Side-chain changes in a minibinder against a DUF86 protein

The target was a bacterial DUF86 domain-containing protein, possibly a single domain of it. The site was a largely helical surface where nonpolar side chains lay among amides and glutamates.

Target sequence: MPLEARDPAFLFDMVQVGEKIIGYIKDENFASFIDNDLLKDAVERNLAILGETARKLSKAFKQEHPEIPWRQIIALRNVLIHEYEIINEEEICEIITRQLPELLPLLEQFMPPIPSDIDV

Starting binder, 78 residues: MSLERRVRKARRVYDAHSSNHRSARRNPGSSRQEVSTAFWNTILAKSALLQLERKARGGDGDDDADDLLAAAAELLDQ

The predicted pose of the binder on its target:
């Protein structure tokens, strides 16, 4: 099924946010991550953005790709953006070390080639 | 159903998903996808629980909290 008009931008944003998180943590281990409040805040904020961007993707696209846990990813926004961040550090670490690295390649394969000269 | 009953239901649903995730993680026969699915279902259930708890304290829980609870409960029936 063809992408809706705004879906390529949303997919690009999700990939960029995910790659930003991976870059933030590339030199960290579990102990160094949990002791760094600024880093945890940055990761949590970007995970909330990931969830919000996933919410904006067209329903038709999400229905076509049920292998991705869209509703669950969108639910991150609910637990992170409402100021009382109680998702625990082990859950965050599971997302950033295992789930996110598996998710990004799936999103990238759905992106059309980036039209560098058309959209600028 | 009263808000307090919905919070208790959301807690039970979250606990069940959390238990399923823990069991899948501990089972050497579980695939990566099975563990991943159980993990993400736990996150959905946690979202529902947190939103209903905020409403119970008089806070600004999202209007979709009951839809999230229903979705998380349906995933237990699979």
């Amino acid at each position: 099924m063809p992408l809706e008009a705004r879906d390529p931008a949303f997919l690009f944003d999700m990939v960029q946010v995910g790659e930003k998180i991976i870059g933030y943590i590339k030199d960290e281990n579990f102990a160094s991550f949990i002791d760094n409040d600024l880093l945890k805040d940055a990761v949590e904020r970007n995970l909330a953005i990931l969830g919000e961007t996933a919410r904006k993707l067209s329903k038709a696209f999400k229905q076509e790709h049920p292998e991705i846990p869209w509703r669950q990813i969108i639910a991150l926004r609910n637990v992170l953006i409402h100021e009382y961040e109680i998702i625990n550090e082990e859950e965050i670490c599971e997302i950033i070390t295992r789930q996110l690295p598996e998710l990004l390649p799936l999103l990238e394969q759905f992106m059309p080639p980036i039209p560098s000269d058309i959209d600028v | 159903m009263s808000l307090e009953r919905r919070v208790r239901k959301a807690r039970r649903v979250y606990d069940a998903h959390s238990s399923n995730h823990r069991s899948a993680r501990r089972n050497p026969g579980s695939s990566r996808q099975e563990v991943s699915t159980a993990f993400w279902n736990t996150i959905l259930a946690k979202s529902a629980l947190l939103q209903l708890e905020r409403k119970a304290r008089g806070g600004d829980g999202d209007d979709d909290a009951d839809d999230l609870l229903a979705a998380a409960a349906e995933l237990l029936d699979q």

All structures and binding effects described here were estimated by computation, and only experiments could confirm them.

The starting binder met the target through its second helix. Binder F39, W40, I43 and L50 covered a nonpolar stretch that included target L76, V79, I86 and I95, while binder S36, W40 and S47 made hydrogen bonds nearby. Each mutant was built from, and compared with, the best design up to that point, called the parent.

1. E34→D left the modelled interaction essentially unchanged. Neither side chain at this position in binder helix 2 made a steady contact with the target, so shortening it while keeping its charge had little to act on. The parent was retained.

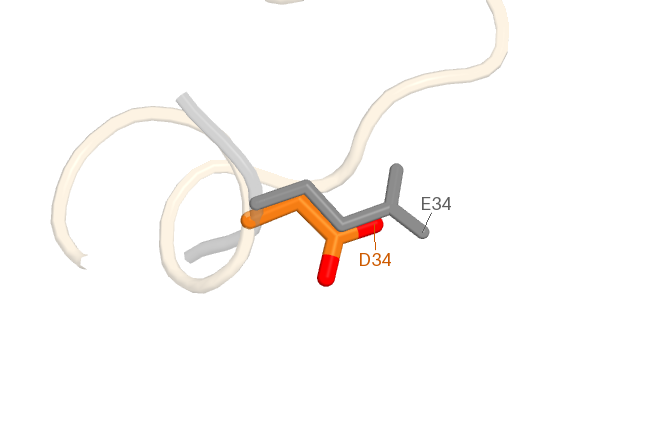
The E34→D substitution, with the old side chain in gray and the new one in orange; target residues, blue in the close-ups, are too distant to appear here. Dashes in these pictures mark polar contacts in a single prediction; the discussion ignores those that don't recur across predictions.

2. R54→Y made no appreciable difference to the modelled interaction. In helix 2, the arginine had donated a hydrogen bond to the backbone of target N78, whereas the tyrosine ring lay against target H82 and Y84. Binder Q51 gained a hydrogen bond to H82, but binder K46 and L50 lost contacts with target I86. Gains and losses apparently balanced, and the substitution was not kept.

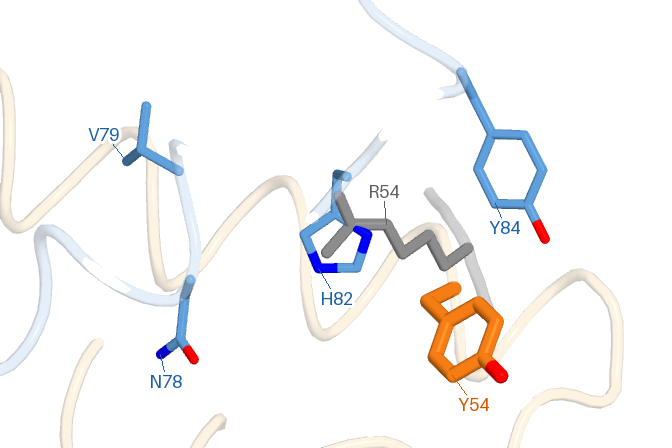
R54→Y beside target N78, V79, H82 and Y84.

3. With S36→H, the modelled interaction got weaker. The small serine in helix 2 had hydrogen-bonded to target Q99, and the histidine merely rested against it. Binder I43 also lost its packing with target L76, and binder K46 its hydrogen bond to the I86 backbone. The bulkier ring may have disturbed the seating of the helix, and the parent stood.

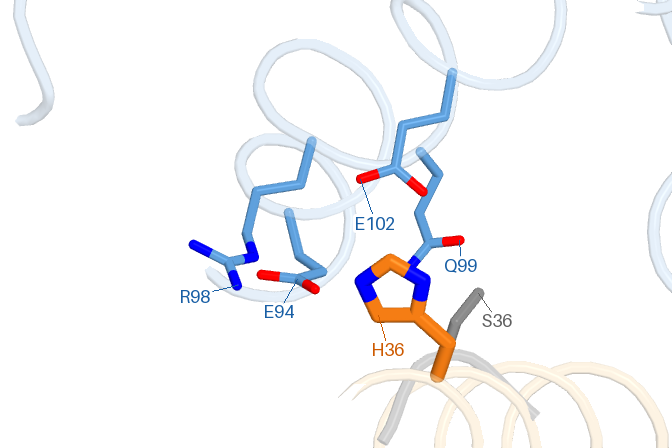
S36→H with target E94, R98, Q99 and E102.

4. S47→P weakened the modelled interaction and was discarded. Proline touched target N78 and V79 but could not replace the serine's hydrogen bond to N78. It also lacks the backbone NH that a helix needs, so it may have distorted helix 2, which would fit the loss of the bond from neighbouring K46 to the target backbone.

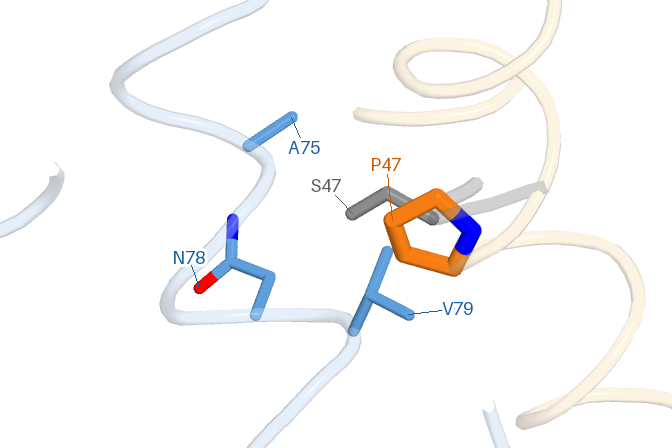
S47→P facing target A75, N78 and V79.

5. The modelled interaction became far weaker with W40→F. From helix 2, the tryptophan had covered target P69, Q72, I73 and L76 and hydrogen-bonded to Q99. Phenylalanine keeps an aromatic ring but has no side-chain donor, so losing the polar link was a plausible cause. The mutant could not be placed reliably on the target, which left that explanation uncertain, and it was rejected.

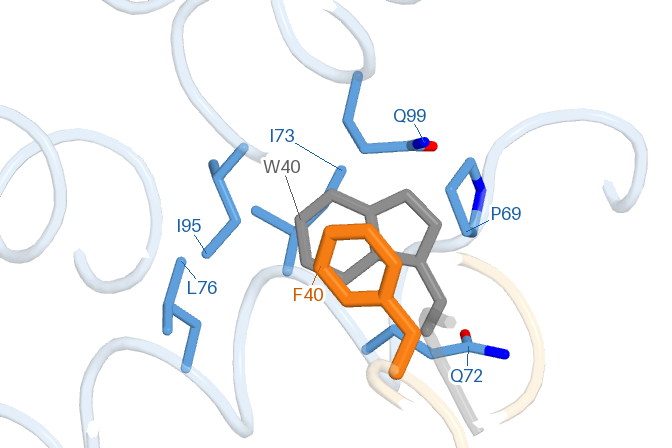
W40→F among target P69, Q72, I73, L76, I95 and Q99.

6. H21→F strengthened the modelled interaction. The histidine, in binder helix 1, had no lasting contact with the target. Phenylalanine packed against target E90 and E94, and binder R22 also came to rest on E90. Glutamate has nonpolar methylene groups behind its charged tip, and the ring probably used these to draw helix 1 into the interface. This mutant became the parent.

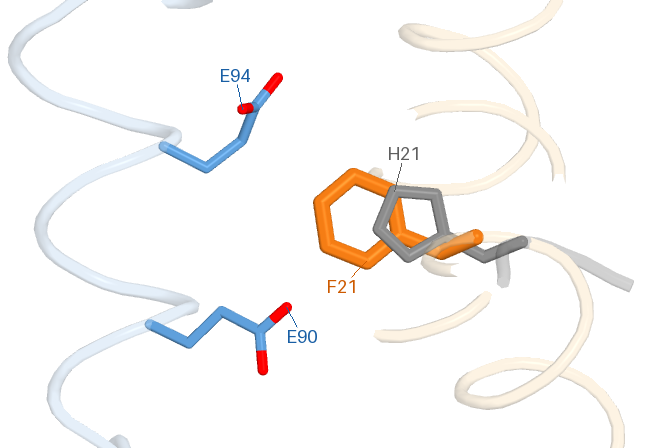
H21→F next to target E90 and E94.

7. After S36→A, the modelled interaction stayed about the same. Alanine gave up the hydrogen bond to target Q99 and only grazed that residue. The serine's bond therefore seemed dispensable, and histidine's earlier penalty more likely reflected its size. The parent kept S36.

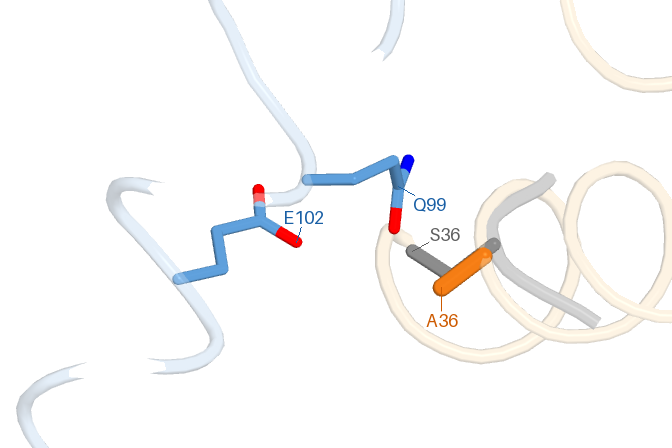
S36→A near target Q99 and E102.

8. S47→D gave a stronger modelled interaction. Like serine, aspartate touched target A75 and hydrogen-bonded to N78, but it also packed against N78. A carboxylate is a good acceptor for an asparagine's amide NH₂, which may explain the better fit. Elsewhere, binder R26 gained a salt bridge to target E90, while binder K46 lost its packing against E91. The new parent carried F21 and D47.

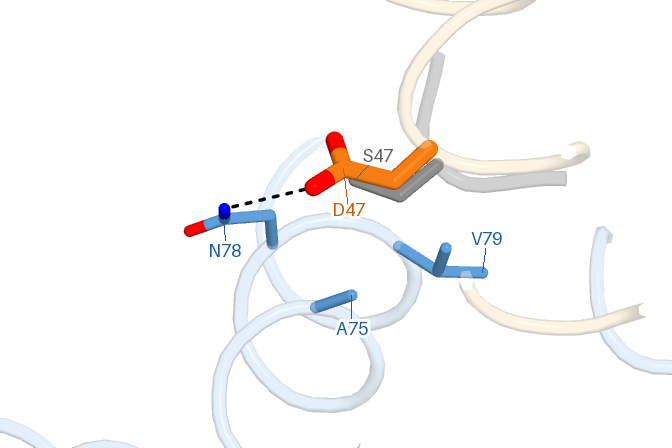
S47→D with target A75, N78 and V79.

9. V35→I had little effect on the modelled interaction. Valine in helix 2 had only brushed target E94 and R98, and the longer isolcucine packed against R98. This added contact at the edge of the site seemed to be worth little, and it was not carried forward.

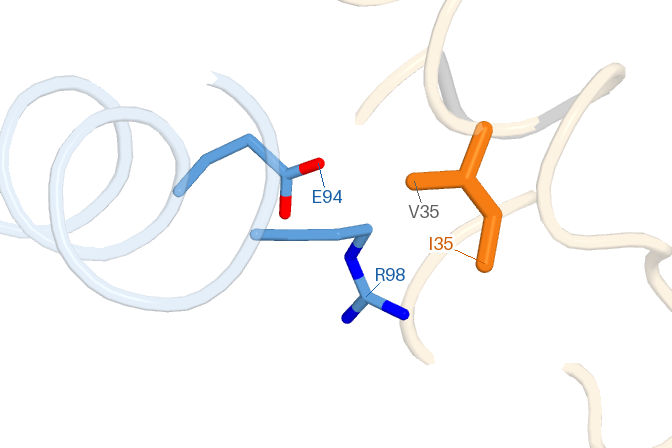
V35→I beside target E94 and R98.

10. The modelled interaction held steady with N27→D. Neither residue, in the loop after binder helix 1, made sustained contact with the target, so the new negative charge presumably lay too far away to matter. The parent remained.

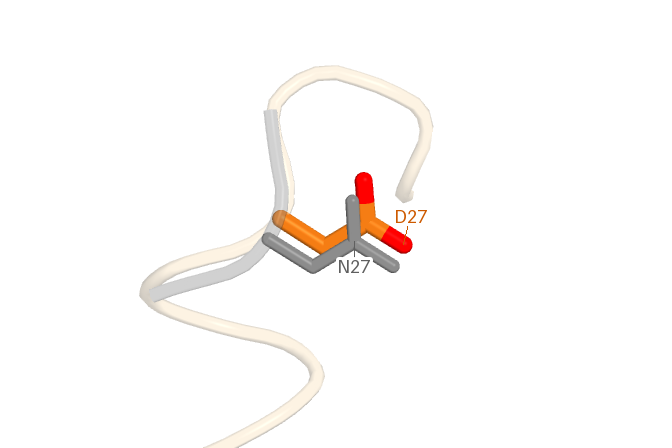
N27→D, with no target residue near enough to be drawn.

11. R32→S left the modelled interaction much as it was. The arginine in helix 2 had formed a salt bridge with target E102 but also sat close to the like charge of target R98. Serine hydrogen-bonded to both, and binder V35 settled against R98. Removing an attraction together with a repulsion may have been an even trade, and R32 stayed.

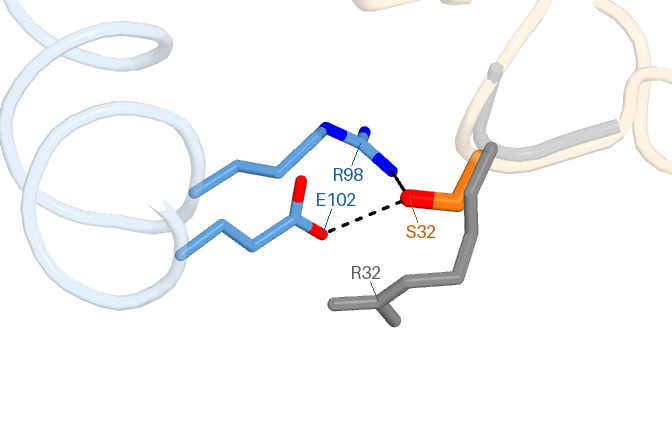
R32→S with target R98 and E102.

12. S36→P/L50→Y/L68→K made the modelled interaction much weaker. In helix 2, proline touched target Q99 without the serine's hydrogen bond, and tyrosine kept contact with I86 but exchanged V79 for H82. In helix 3, lysine remained only lightly engaged, near target R71 and N78. The salt bridge from binder R26 to target E90 was lost, as was the packing of binder R54 on H82. Helix strain from proline or crowding by tyrosine could have contributed, but the substitutions were not tested separately. None was kept.

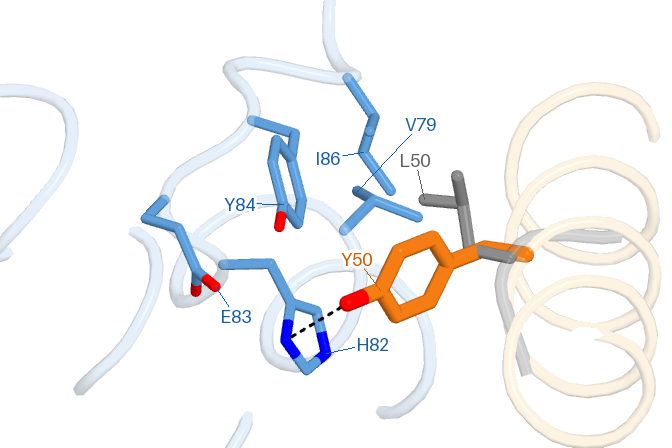
L50→Y from the triple mutant, with target V79, H82, E83, Y84 and I86.

13. With F21→M, the modelled interaction weakened. The ring's packing on target E90 and E94 gave way to a faint contact with E91. Binder R22, R25 and R26 also lost packing or salt bridges with E90 or E94. A flexible nonpolar chain seemed unable to hold helix 1 as the flat phenyl ring had, so F21 was retained.

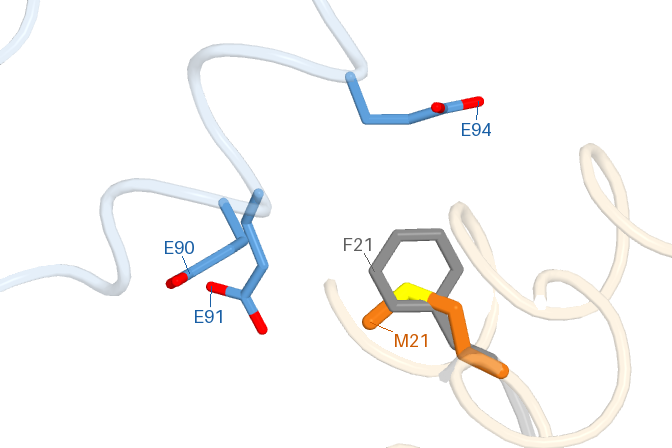
F21→M near target E90, E91 and E94.

14. R25→F produced no clear change in the modelled interaction. The arginine in helix 1 had salt-bridged to target E90 and E94, whereas phenylalanine packed on both and on C93. Binder F21 gained contact with target E91, while binder R22 lost E90 and binder N41 lost its hydrogen bond to Q72. Packing apparently made up for the lost charge pairing, and the parent was unchanged.

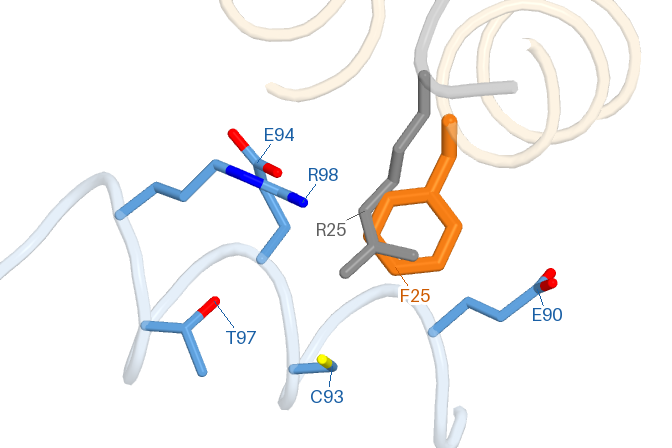
R25→F with target E90, C93, E94, T97 and R98.

15. For R25→K/W40→Q/R54→Q, the modelled interaction got stronger. K25 gave up the arginine's salt bridges and only skimmed target N88, and Q54 lost the contact with H82. Q40 traded the tryptophan's broad packing for contact with target I95 but kept a hydrogen bond to Q99, which phenylalanine could not have made. The binder also shifted on the target: F21 moved from E90 and E94 to E91, R32 formed a salt bridge with E91, and F39 reached N88. The gain may have come from this new seating, although no single substitution could be credited. All were carried into the new parent.

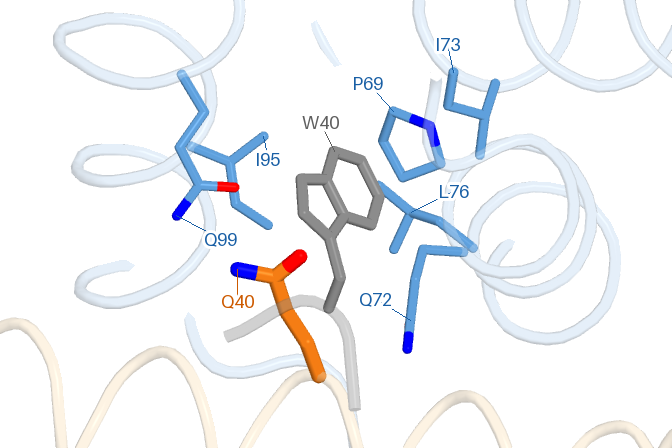
W40→Q from the triple mutant, with target P69, Q72, I73, L76, I95 and Q99.

16. D47→T greatly weakened the modelled interaction. Aspartate had packed on target A75 and N78 and hydrogen-bonded to N78, but the mutant had no dependable binding position from which to read new contacts. Since serine had worked in an earlier parent, losing the charge seemed an incomplete explanation. Threonine branches close to the backbone and may have suited this helical position poorly. D47 was kept.

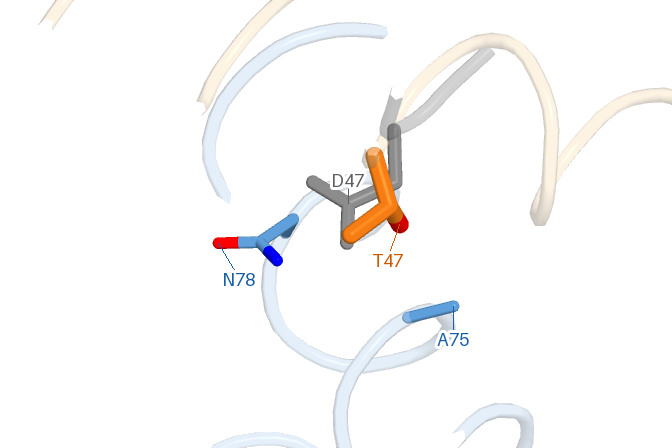
D47→T beside target A75 and N78.

The best design overall was mutant 15, carrying H21→F/R25→K/W40→Q/S47→D/R54→Q relative to the start. Its modelled interaction was far stronger than the starting binder's, and its interface was predicted with confidence.

Final binder: MSLERRVRKARRVYDAHSSNFRSAKRNPGSSRQEVSTAFQNTILAKDALLQLEQKARGGDGDDDADDLLAAAAELLDQ

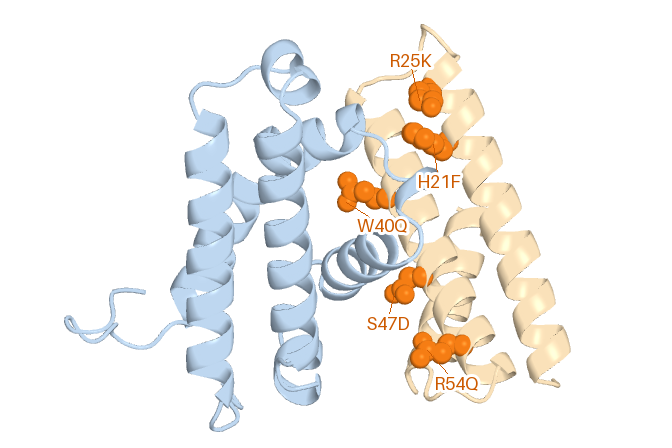
The final complex, with the target in pale blue, the binder in pale orange and the side chains that differ from the start as orange spheres.

For this target, the predictions favored a helix laying nonpolar side chains along the site, with binder F39 on target I87 and I95, and binder I43 on A75, L76, V79 and I86. Binder L44, L50 and L68 added packing, and binder R32, K46 and D64 paired with target E91, E83 and K59, respectively. Most of these positions were never varied alone, so their roles were inferred from contacts.

Among the positions tested, the predictions favored phenylalanine at binder 21 against the target's glutamate-rich patch, aspartate at 47 facing target N78, and a small residue at 36. At 40 they favored a side chain able to hydrogen-bond to target Q99, with glutamine supported only in combination with other substitutions. The choices to avoid, by the same predictions, were methionine at 21, histidine at 36, phenylalanine at 40, and proline or threonine at 47.